Biochemist: The target is a NIPSNAP domain-containing protein from Bacteroidota: MDLKNGKINNIFHKPETLKQEVKSYKNVKMMIEIRIYKLKKGTSQEYKKVFTQESLPMLRRWSVNVIAYGFSLDDEDTFYLIRGYKDLDDRQQSQDAFYGSDEWRLGPREAIIACIESYNVMIVEADIDLFKKSFSLLT

The starting antibody Fv, numbered sequentially along each chain, is: VH: QVQLKQSGPGLVAPSQSLSITCTVSGFSLTEHLFSWVRQPPGKGLEWLGVITNKERTYYNSALKSRLTISKDNSKSQVFLKMNSLQSEDTARYYCASRLIMSDTWKYWGQGTSVTVSA VL: DVLMTQSPLSLPVSLGDQASISCRSSQSISSDFDRGYLEWYLQKPGQSPKLLIYKTSSRFSGVPNRFSGSGSGTDFTLKISRVEAEDLGVYYCFQILGGQFTFGGGTKLEIK

Co-folded model of the target and the binder:
Amino acid sequence: MDLKNGKINNIFHKPETLKQEVKSYKNVKMMIEIRIYKLKKGTSQEYKKVFTQESLPMLRRWSVNVIAYGFSLDDEDTFYLIRGYKDLDDRQQSQDAFYGSDEWRLGPREAIIACIESYNVMIVEADIDLFKKSFSLLT
Amino acid sequence: QVQLKQSGPGLVAPSQSLSITCTVSGFSLTEHLFSWVRQPPGKGLEWLGVITNKERTYYNSALKSRLTISKDNSKSQVFLKMNSLQSEDTARYYCASRLIMSDTWKYWGQGTSVTVSA
Amino acid sequence: DVLMTQSPLSLPVSLGDQASISCRSSQSISSDFDRGYLEWYLQKPGQSPKLLIYKTSSRFSGVPNRFSGSGSGTDFTLKISRVEAEDLGVYYCFQILGGQFTFGGGTKLEIK
Repeated sequence: MDLKNGKINNIFHKPETLKQEVKSYKNVKMMIEIRIYKLKKGTSQEYKKVFTQESLPMLRRWSVNVIAYGFSLDDEDTFYLIRGYKDLDDRQQSQDAFYGSDEWRLGPREAIIACIESYNVMIVEADIDLFKKSFSLLT
Repeated sequence: QVQLKQSGPGLVAPSQSLSITCTVSGFSLTEHLFSWVRQPPGKGLEWLGVITNKERTYYNSALKSRLTISKDNSKSQVFLKMNSLQSEDTARYYCASRLIMSDTWKYWGQGTSVTVSA
Repeated sequence: DVLMTQSPLSLPVSLGDQASISCRSSQSISSDFDRGYLEWYLQKPGQSPKLLIYKTSSRFSGVPNRFSGSGSGTDFTLKISRVEAEDLGVYYCFQILGGQFTFGGGTKLEIK
């Protein structure tokens, strides 16, 4: 009997096979870094200006995968920045390059830091594409 | 050939102001940042401040209220102004530059010896 | 502000010796917003300082490979593998952390 005949196409395929294969590969995950910045009172407009005009374009020129950013819906002084990395080594190398550059350190860094009162950083495994779609309305 | 040539007074009375000009040749000011540094006689180097290619300024916090750094791109000049000089401001004052976007190149002026005395 | 402490203050050597100069910062110059940026300068009598090392370990153009820089966090070292007469003078470390720049106190490399 030949498996080429149509019995392979419809019964065998798409939805169940793809779900099981995707399920089997769950352990291959990417990483996201979540940064939450609490801004000093009265600085959110300056932060937004410097971030959107200088920091964000610079991050993109440095090939940093910026997944999402924005202000908290209930607190204009809370800002989030979410970035994607392959793994912890990729994050280390990418951040060594960007944060060690003259472009960053002698450019927008001081204006950005001057606006930040405190911050937290969290790194988790996630499906970057799924996570990015959850934030697409915020860019 | 890159050169930073300094000009300014060598003797300043107490409570007066110091102005030093750093004239740059060999490159455009728009791709560099400039620092001012001083060295009291027999002592170490002390950073005073920096002006970036986008004209942002940062100053030594202890001296910030007395310092102004500015530049004129069309004249290829960088300026240091320091107010309210006292005897402890006696020092050799240097301008220095570095390229922001590619390689870190450090060029220094010859220095300007400034004495503050009555 | 970040304080930079150099040691030793004076380092007598014979020509051909290895020399090691230490620089320590009062706080880590690496963070979630910065990666440490340490420079080393040599100043000879009557001259302007000259850059030797930038970004902690990168030799400036024309600097011989007998000079090497290393370190991270708060502890940084300049090594000279075989001291030559032209290497004598005062060495300064210099940190660049945001808009606050700080020199170390200096280390005089001199003949025994």

Structural biologist: All the structures and binding effects we discuss are computed predictions, not experimental measurements.

Biochemist: Would you keep or drop the mutant with light-chain p.Asp32Asn + p.Asp34Tyr?

Structural biologist: Drop it; predicted binding suffers badly. In the starting design, our reference, light-chain Asp32 hydrogen-bonds to target Arg35 and Tyr119, while light-chain Asp34 forms a salt bridge with target Arg109. Tyrosine cannot supply that charge, which may matter, but the mutant has no reliable pose.

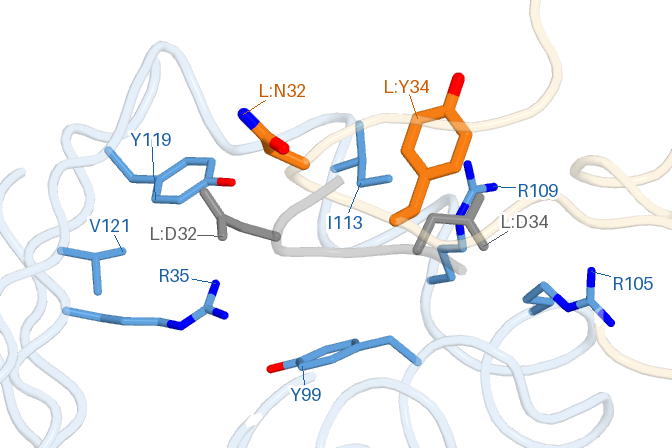
Light-chain p.Asp32Asn + p.Asp34Tyr, with old side chains gray, new ones orange, and target residues including Arg35, Arg109 and Tyr119 blue. Each close-up shows one of several predicted models, with close polar atoms joined by dashes; the text follows the consensus of the predictions, so the two can differ.

Biochemist: How would binding shift with light-chain p.Asp32Gly + p.Arg35Ser?

Structural biologist: It is predicted to weaken sharply. Light-chain Arg35 lies against target Gln95, Asp96, Tyr99 and Gly100, pairing its charge with Asp96. The new arrangement is uncertain, but both replacements are smaller and plausibly leave too little surface for packing.

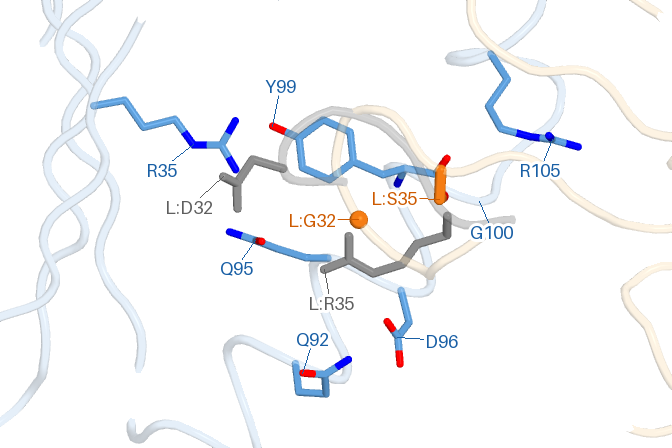
Light-chain p.Asp32Gly + p.Arg35Ser laid onto the earlier pose, near target Arg35, Asp96 and Tyr99.

Biochemist: Does heavy-chain p.Tyr58Leu + light-chain p.Leu97Asn give a stronger binder?

Structural biologist: No, a weaker one in the prediction. Heavy-chain Tyr58 rests on target Glu110, and light-chain Leu97 grazes target Arg109 and Glu110. Losing the aromatic ring could hurt, though the mutant cannot be placed confidently and either change could be responsible.

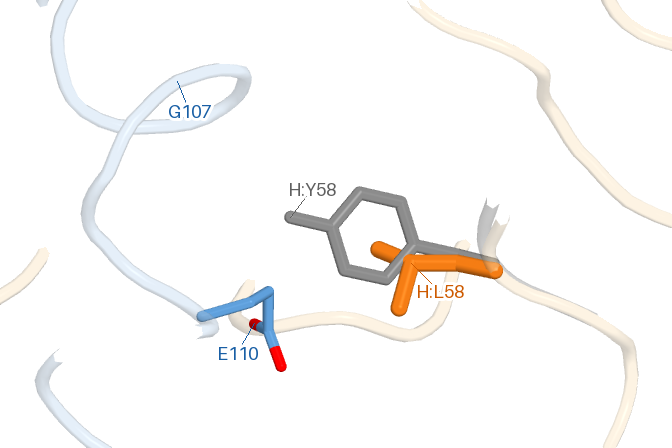
Heavy-chain p.Tyr58Leu superimposed on the earlier pose, beside target Gly107 and Glu110.

Biochemist: What consequence does light-chain p.Asp32Tyr + p.Gly98Arg have?

Structural biologist: Computed binding becomes weaker. Light-chain Asp32 sits against target Tyr119, and light-chain Gly98 skims target Arg105, Leu106, Arg109 and Glu110. A long, positive side chain might be crowded or repelled beside those arginines, but no dependable pose shows this.

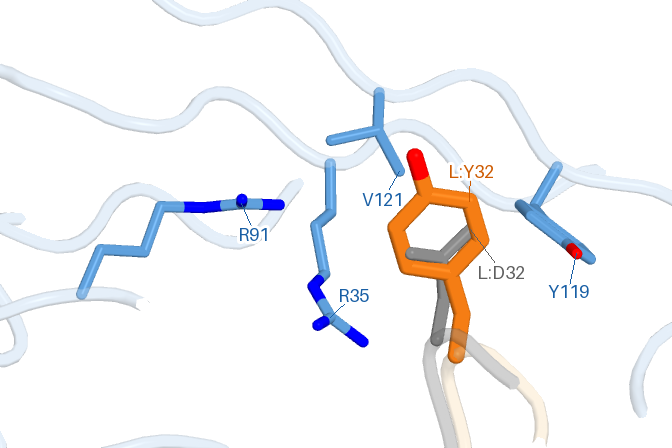
Light-chain p.Asp32Tyr with target Arg35, Arg91, Tyr119 and Val121.

Biochemist: True or false: light-chain p.Phe33Leu weakens binding.

Structural biologist: True, as predicted. Light-chain Phe33 nestles among target Tyr37, Ile113, Ile116 and Tyr119, and its backbone hydrogen-bonds to target Trp104. Leucine's placement is unresolved; although hydrophobic, it probably fits this pocket less well than a flat ring.

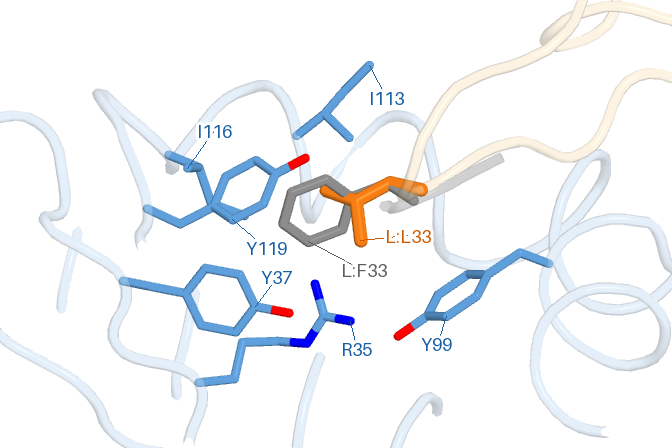
Light-chain p.Phe33Leu with target Tyr37, Ile113, Ile116 and Tyr119.

Biochemist: Would you keep or drop heavy-chain p.Asn53Tyr + light-chain p.Asp32Leu?

Structural biologist: Keep it; predicted binding improves, and it becomes the reference. Light-chain Leu32 trades the aspartate's hydrogen bonds for packing against target Arg35, Tyr119 and Val121, suggesting that this patch suits a nonpolar side chain. Heavy-chain position 53, previously without a steady contact, now brushes target Glu103. Heavy-chain Tyr58 gains packing and a hydrogen bond with target Leu106, and heavy-chain Leu33 meets target Asp102. Neither change can be credited alone.

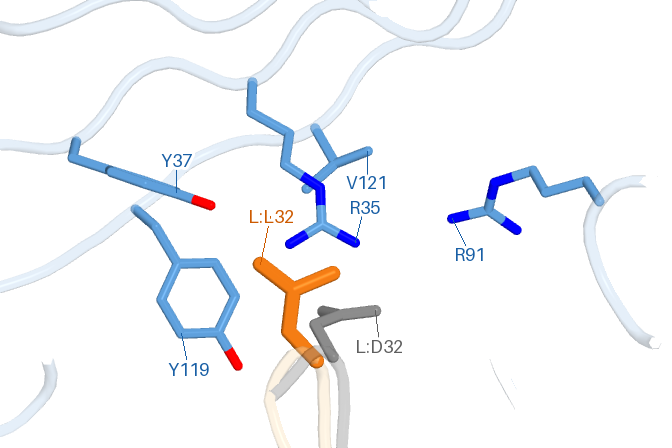
Light-chain p.Asp32Leu beside target Arg35, Tyr119 and Val121.

Biochemist: How would binding respond to heavy-chain p.Tyr58Ile?

Structural biologist: It is expected to weaken greatly. The tyrosine leans on target Leu106 and hydrogen-bonds to its backbone. Isoleucine has neither ring nor hydroxyl, a likely reason, although its own contacts cannot be assigned reliably.

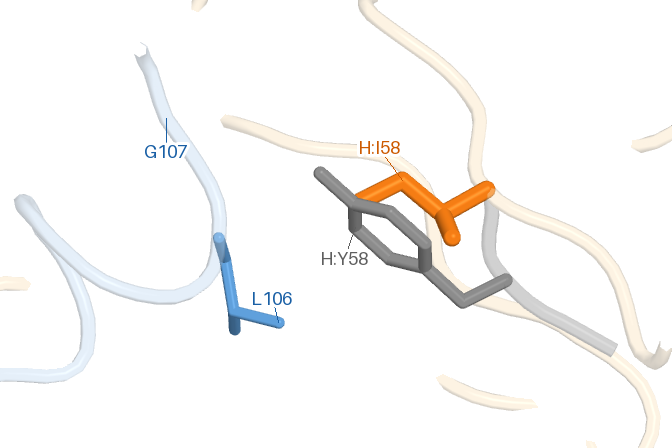
Heavy-chain p.Tyr58Ile with target Leu106 and Gly107.

Biochemist: Is the mutant with heavy-chain p.Thr52Trp + light-chain p.Phe33Glu a stronger binder?

Structural biologist: No, it is predicted to be far weaker, with no trustworthy pose. Heavy-chain Thr52 touches target Leu106, where tryptophan may be too large. Light-chain Phe33 occupies the hydrophobic pocket, where burying a glutamate should be costly. Either could contribute.

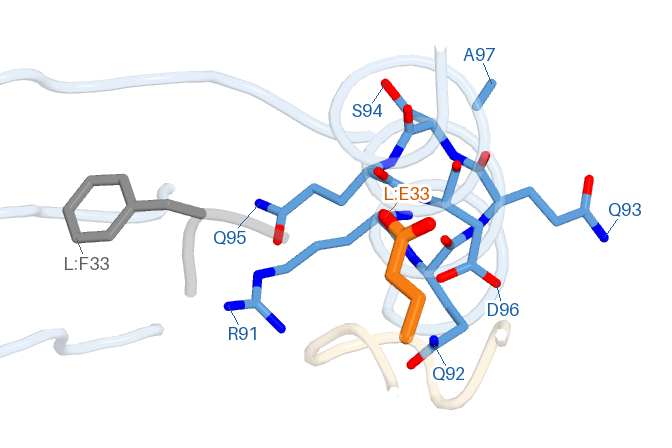
Light-chain p.Phe33Glu laid onto the earlier pose, with target Arg91 through Ala97.

Biochemist: What does light-chain p.Ile29Leu do to binding?

Structural biologist: Modelled binding becomes stronger, and this mutant is now the reference. Neither side chain contacts the target steadily, so direct contacts don't explain it. Light-chain Phe101 gains packing against target Arg105, perhaps through a subtle adjustment of the loops.

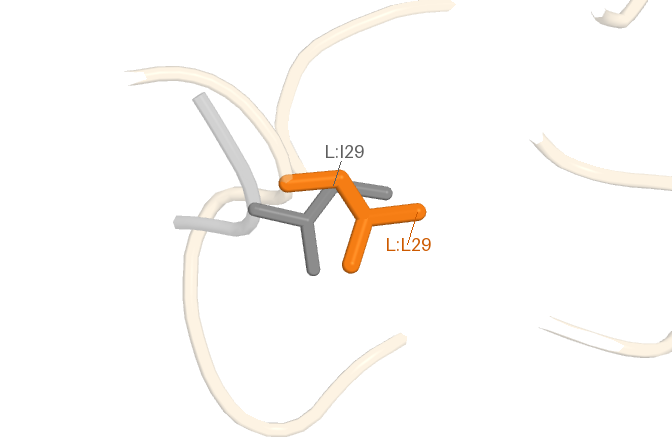
Light-chain p.Ile29Leu, with no target residue close enough to draw.

Biochemist: True or false: heavy-chain p.Thr52Ile makes a weaker binder.

Structural biologist: True, predicted binding falls. Both residues pack against target Leu106. Heavy-chain Arg56 gains a hydrogen bond to that residue's backbone, while light-chain Phe101 loses its packing with target Arg105. That exchange offers no clear explanation.

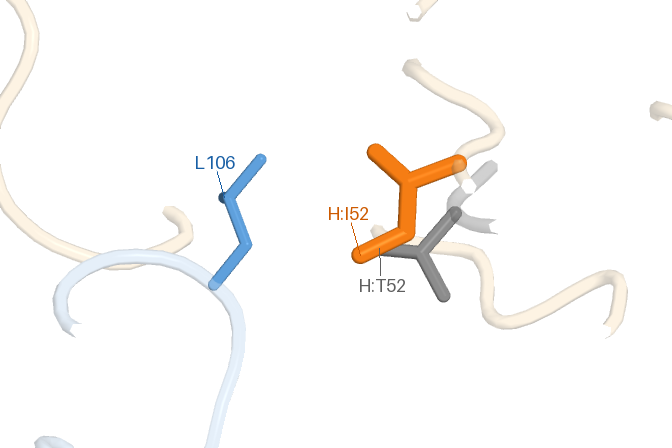
Heavy-chain p.Thr52Ile beside target Leu106.

Biochemist: Would you keep or drop light-chain p.Phe33Trp + p.Gly98Ala?

Structural biologist: Drop it; computed binding suffers greatly. The tryptophan retains the pocket contacts, adding a hydrogen bond to target Tyr37 and packing with target Tyr99, and the alanine presses on target Glu110. However, heavy-chain Tyr58 loses a hydrogen bond to the target's Gly107 backbone, and light-chain Phe101 comes off target Arg105. The extra bulk may disturb the fit elsewhere.

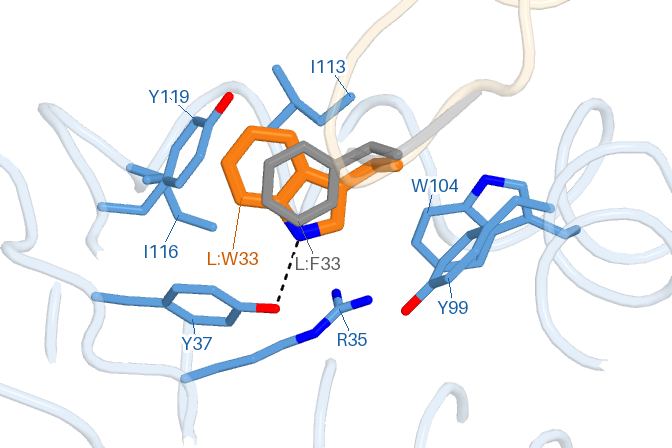
Light-chain p.Phe33Trp among target Tyr37, Tyr99, Trp104, Ile113 and Ile116.

Biochemist: How would binding shift with light-chain p.Phe101Arg?

Structural biologist: It is predicted to stay about the same, so the reference stands. Arginine keeps phenylalanine's contact with target Leu106 and adds a salt bridge to target Asp102, but sits near the like-charged target Arg105. Light-chain Phe33 and Arg35 also lose packing with target Trp104 and Gly100, respectively. Gains and losses may cancel.

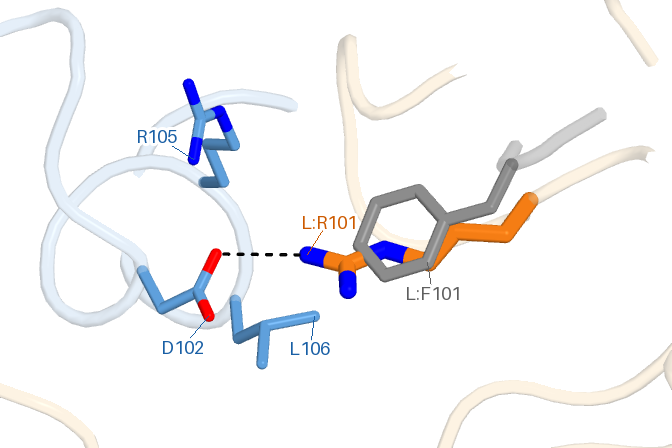
Light-chain p.Phe101Arg with target Asp102, Arg105 and Leu106.

Biochemist: Does light-chain p.Arg35Pro + p.Phe101Arg give a stronger binder?

Structural biologist: Yes, far stronger by prediction, and it becomes the reference. Light-chain Pro35 gives up the salt bridge to target Asp96 and the backbone hydrogen bonds, yet still rests on target Asp96, Tyr99 and Gly100. Light-chain Arg101 pairs with target Asp102, now without the close approach to target Arg105. Light-chain Phe33 and Leu97 gain packing with target Tyr99 and Arg109, respectively. Since p.Phe101Arg alone is neutral, proline appears decisive, by itself or in concert with the arginine, perhaps because it stiffens the loop.

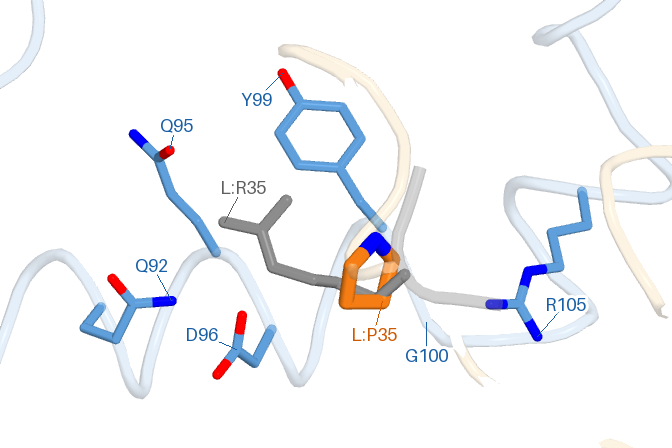
Light-chain p.Arg35Pro near target Asp96, Tyr99, Gly100 and Arg105.

Biochemist: What follows from heavy-chain p.Thr52Tyr + light-chain p.Arg101Tyr?

Structural biologist: Predicted binding becomes much weaker. Both positions still touch target Leu106, and heavy-chain Tyr52 also reaches target Gly107. But the salt bridge from light-chain position 101 to target Asp102 disappears, as does light-chain Leu97's packing with target Arg109. Lost charge pairing, added bulk or both could be responsible.

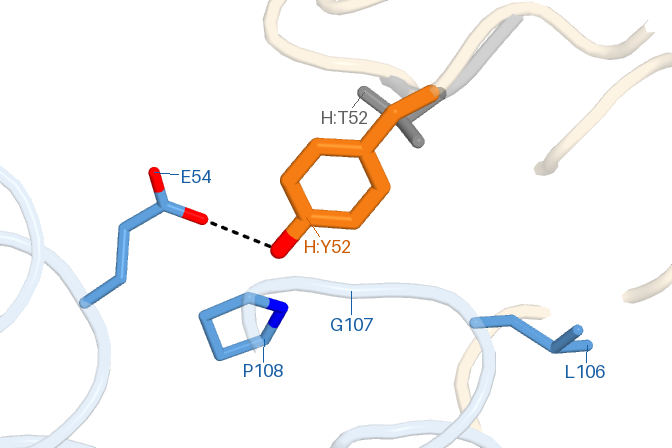
Heavy-chain p.Thr52Tyr, with the old binder laid onto the new pose, near target Glu54, Leu106 and Gly107.

Biochemist: True or false: light-chain p.Asp34Thr weakens binding.

Structural biologist: True, and the predicted loss is large. The salt bridge to target Arg109 becomes just a hydrogen bond. New contacts elsewhere, including heavy-chain Met101 against target Trp62, do not compensate, which suggests that the negative charge matters here.

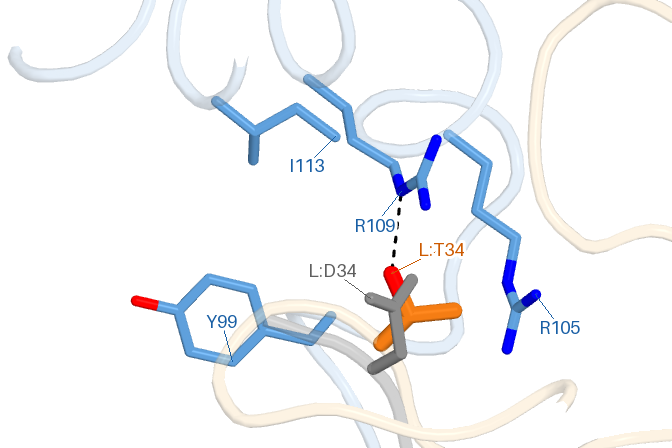
Light-chain p.Asp34Thr with target Tyr99, Arg105, Arg109 and Ile113.

Biochemist: Which design comes out best overall?

Structural biologist: The one with heavy-chain p.Asn53Tyr and light-chain p.Ile29Leu + p.Asp32Leu + p.Arg35Pro + p.Phe101Arg. Its interface is confidently modelled, and its predicted binding is far better than the starting design's. Its sequence is: VH: QVQLKQSGPGLVAPSQSLSITCTVSGFSLTEHLFSWVRQPPGKGLEWLGVITYKERTYYNSALKSRLTISKDNSKSQVFLKMNSLQSEDTARYYCASRLIMSDTWKYWGQGTSVTVSA VL: DVLMTQSPLSLPVSLGDQASISCRSSQSLSSLFDPGYLEWYLQKPGQSPKLLIYKTSSRFSGVPNRFSGSGSGTDFTLKISRVEAEDLGVYYCFQILGGQRTFGGGTKLEIK

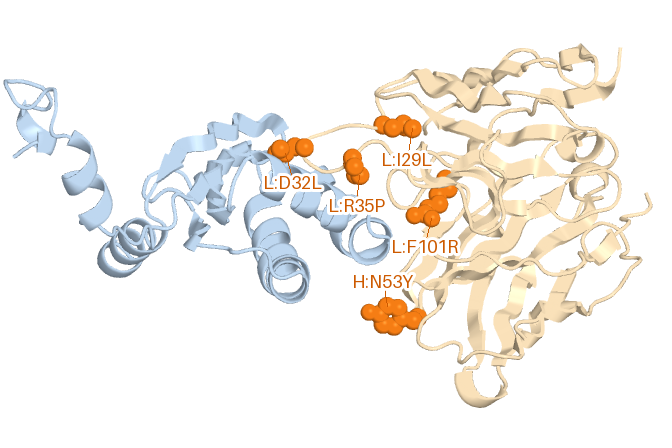
The final complex, with the target pale blue, the binder pale orange and side chains that differ from the start as orange spheres.

Biochemist: So what does this target want from a binder?

Structural biologist: In the light chain, the predictions favor Phe33 in the hydrophobic pocket, negative Asp34 opposite target Arg109, and compact Pro35 against target Asp96, Tyr99 and Gly100, with Leu29 helping indirectly. They also favor nonpolar light-chain Leu32 by target Tyr119 and Val121, and positive light-chain Arg101 by target Asp102, though each features in an improvement only alongside another change.

In the heavy chain, they favor small Thr52 beside target Leu106, and Tyr58, whose ring and hydroxyl suit target Leu106 and Gly107. Heavy-chain Arg56 and Arg98 form modelled salt bridges with target Glu54 and Asp102, although no mutant probes them. The predictions argue against resizing or charging light-chain Phe33, neutralizing light-chain Asp34, enlarging heavy-chain Thr52 or making heavy-chain Tyr58 aliphatic. Enlarging light-chain Gly98 also looks unfavorable, but that evidence, like that for enlarging or charging Phe33, comes only from paired changes.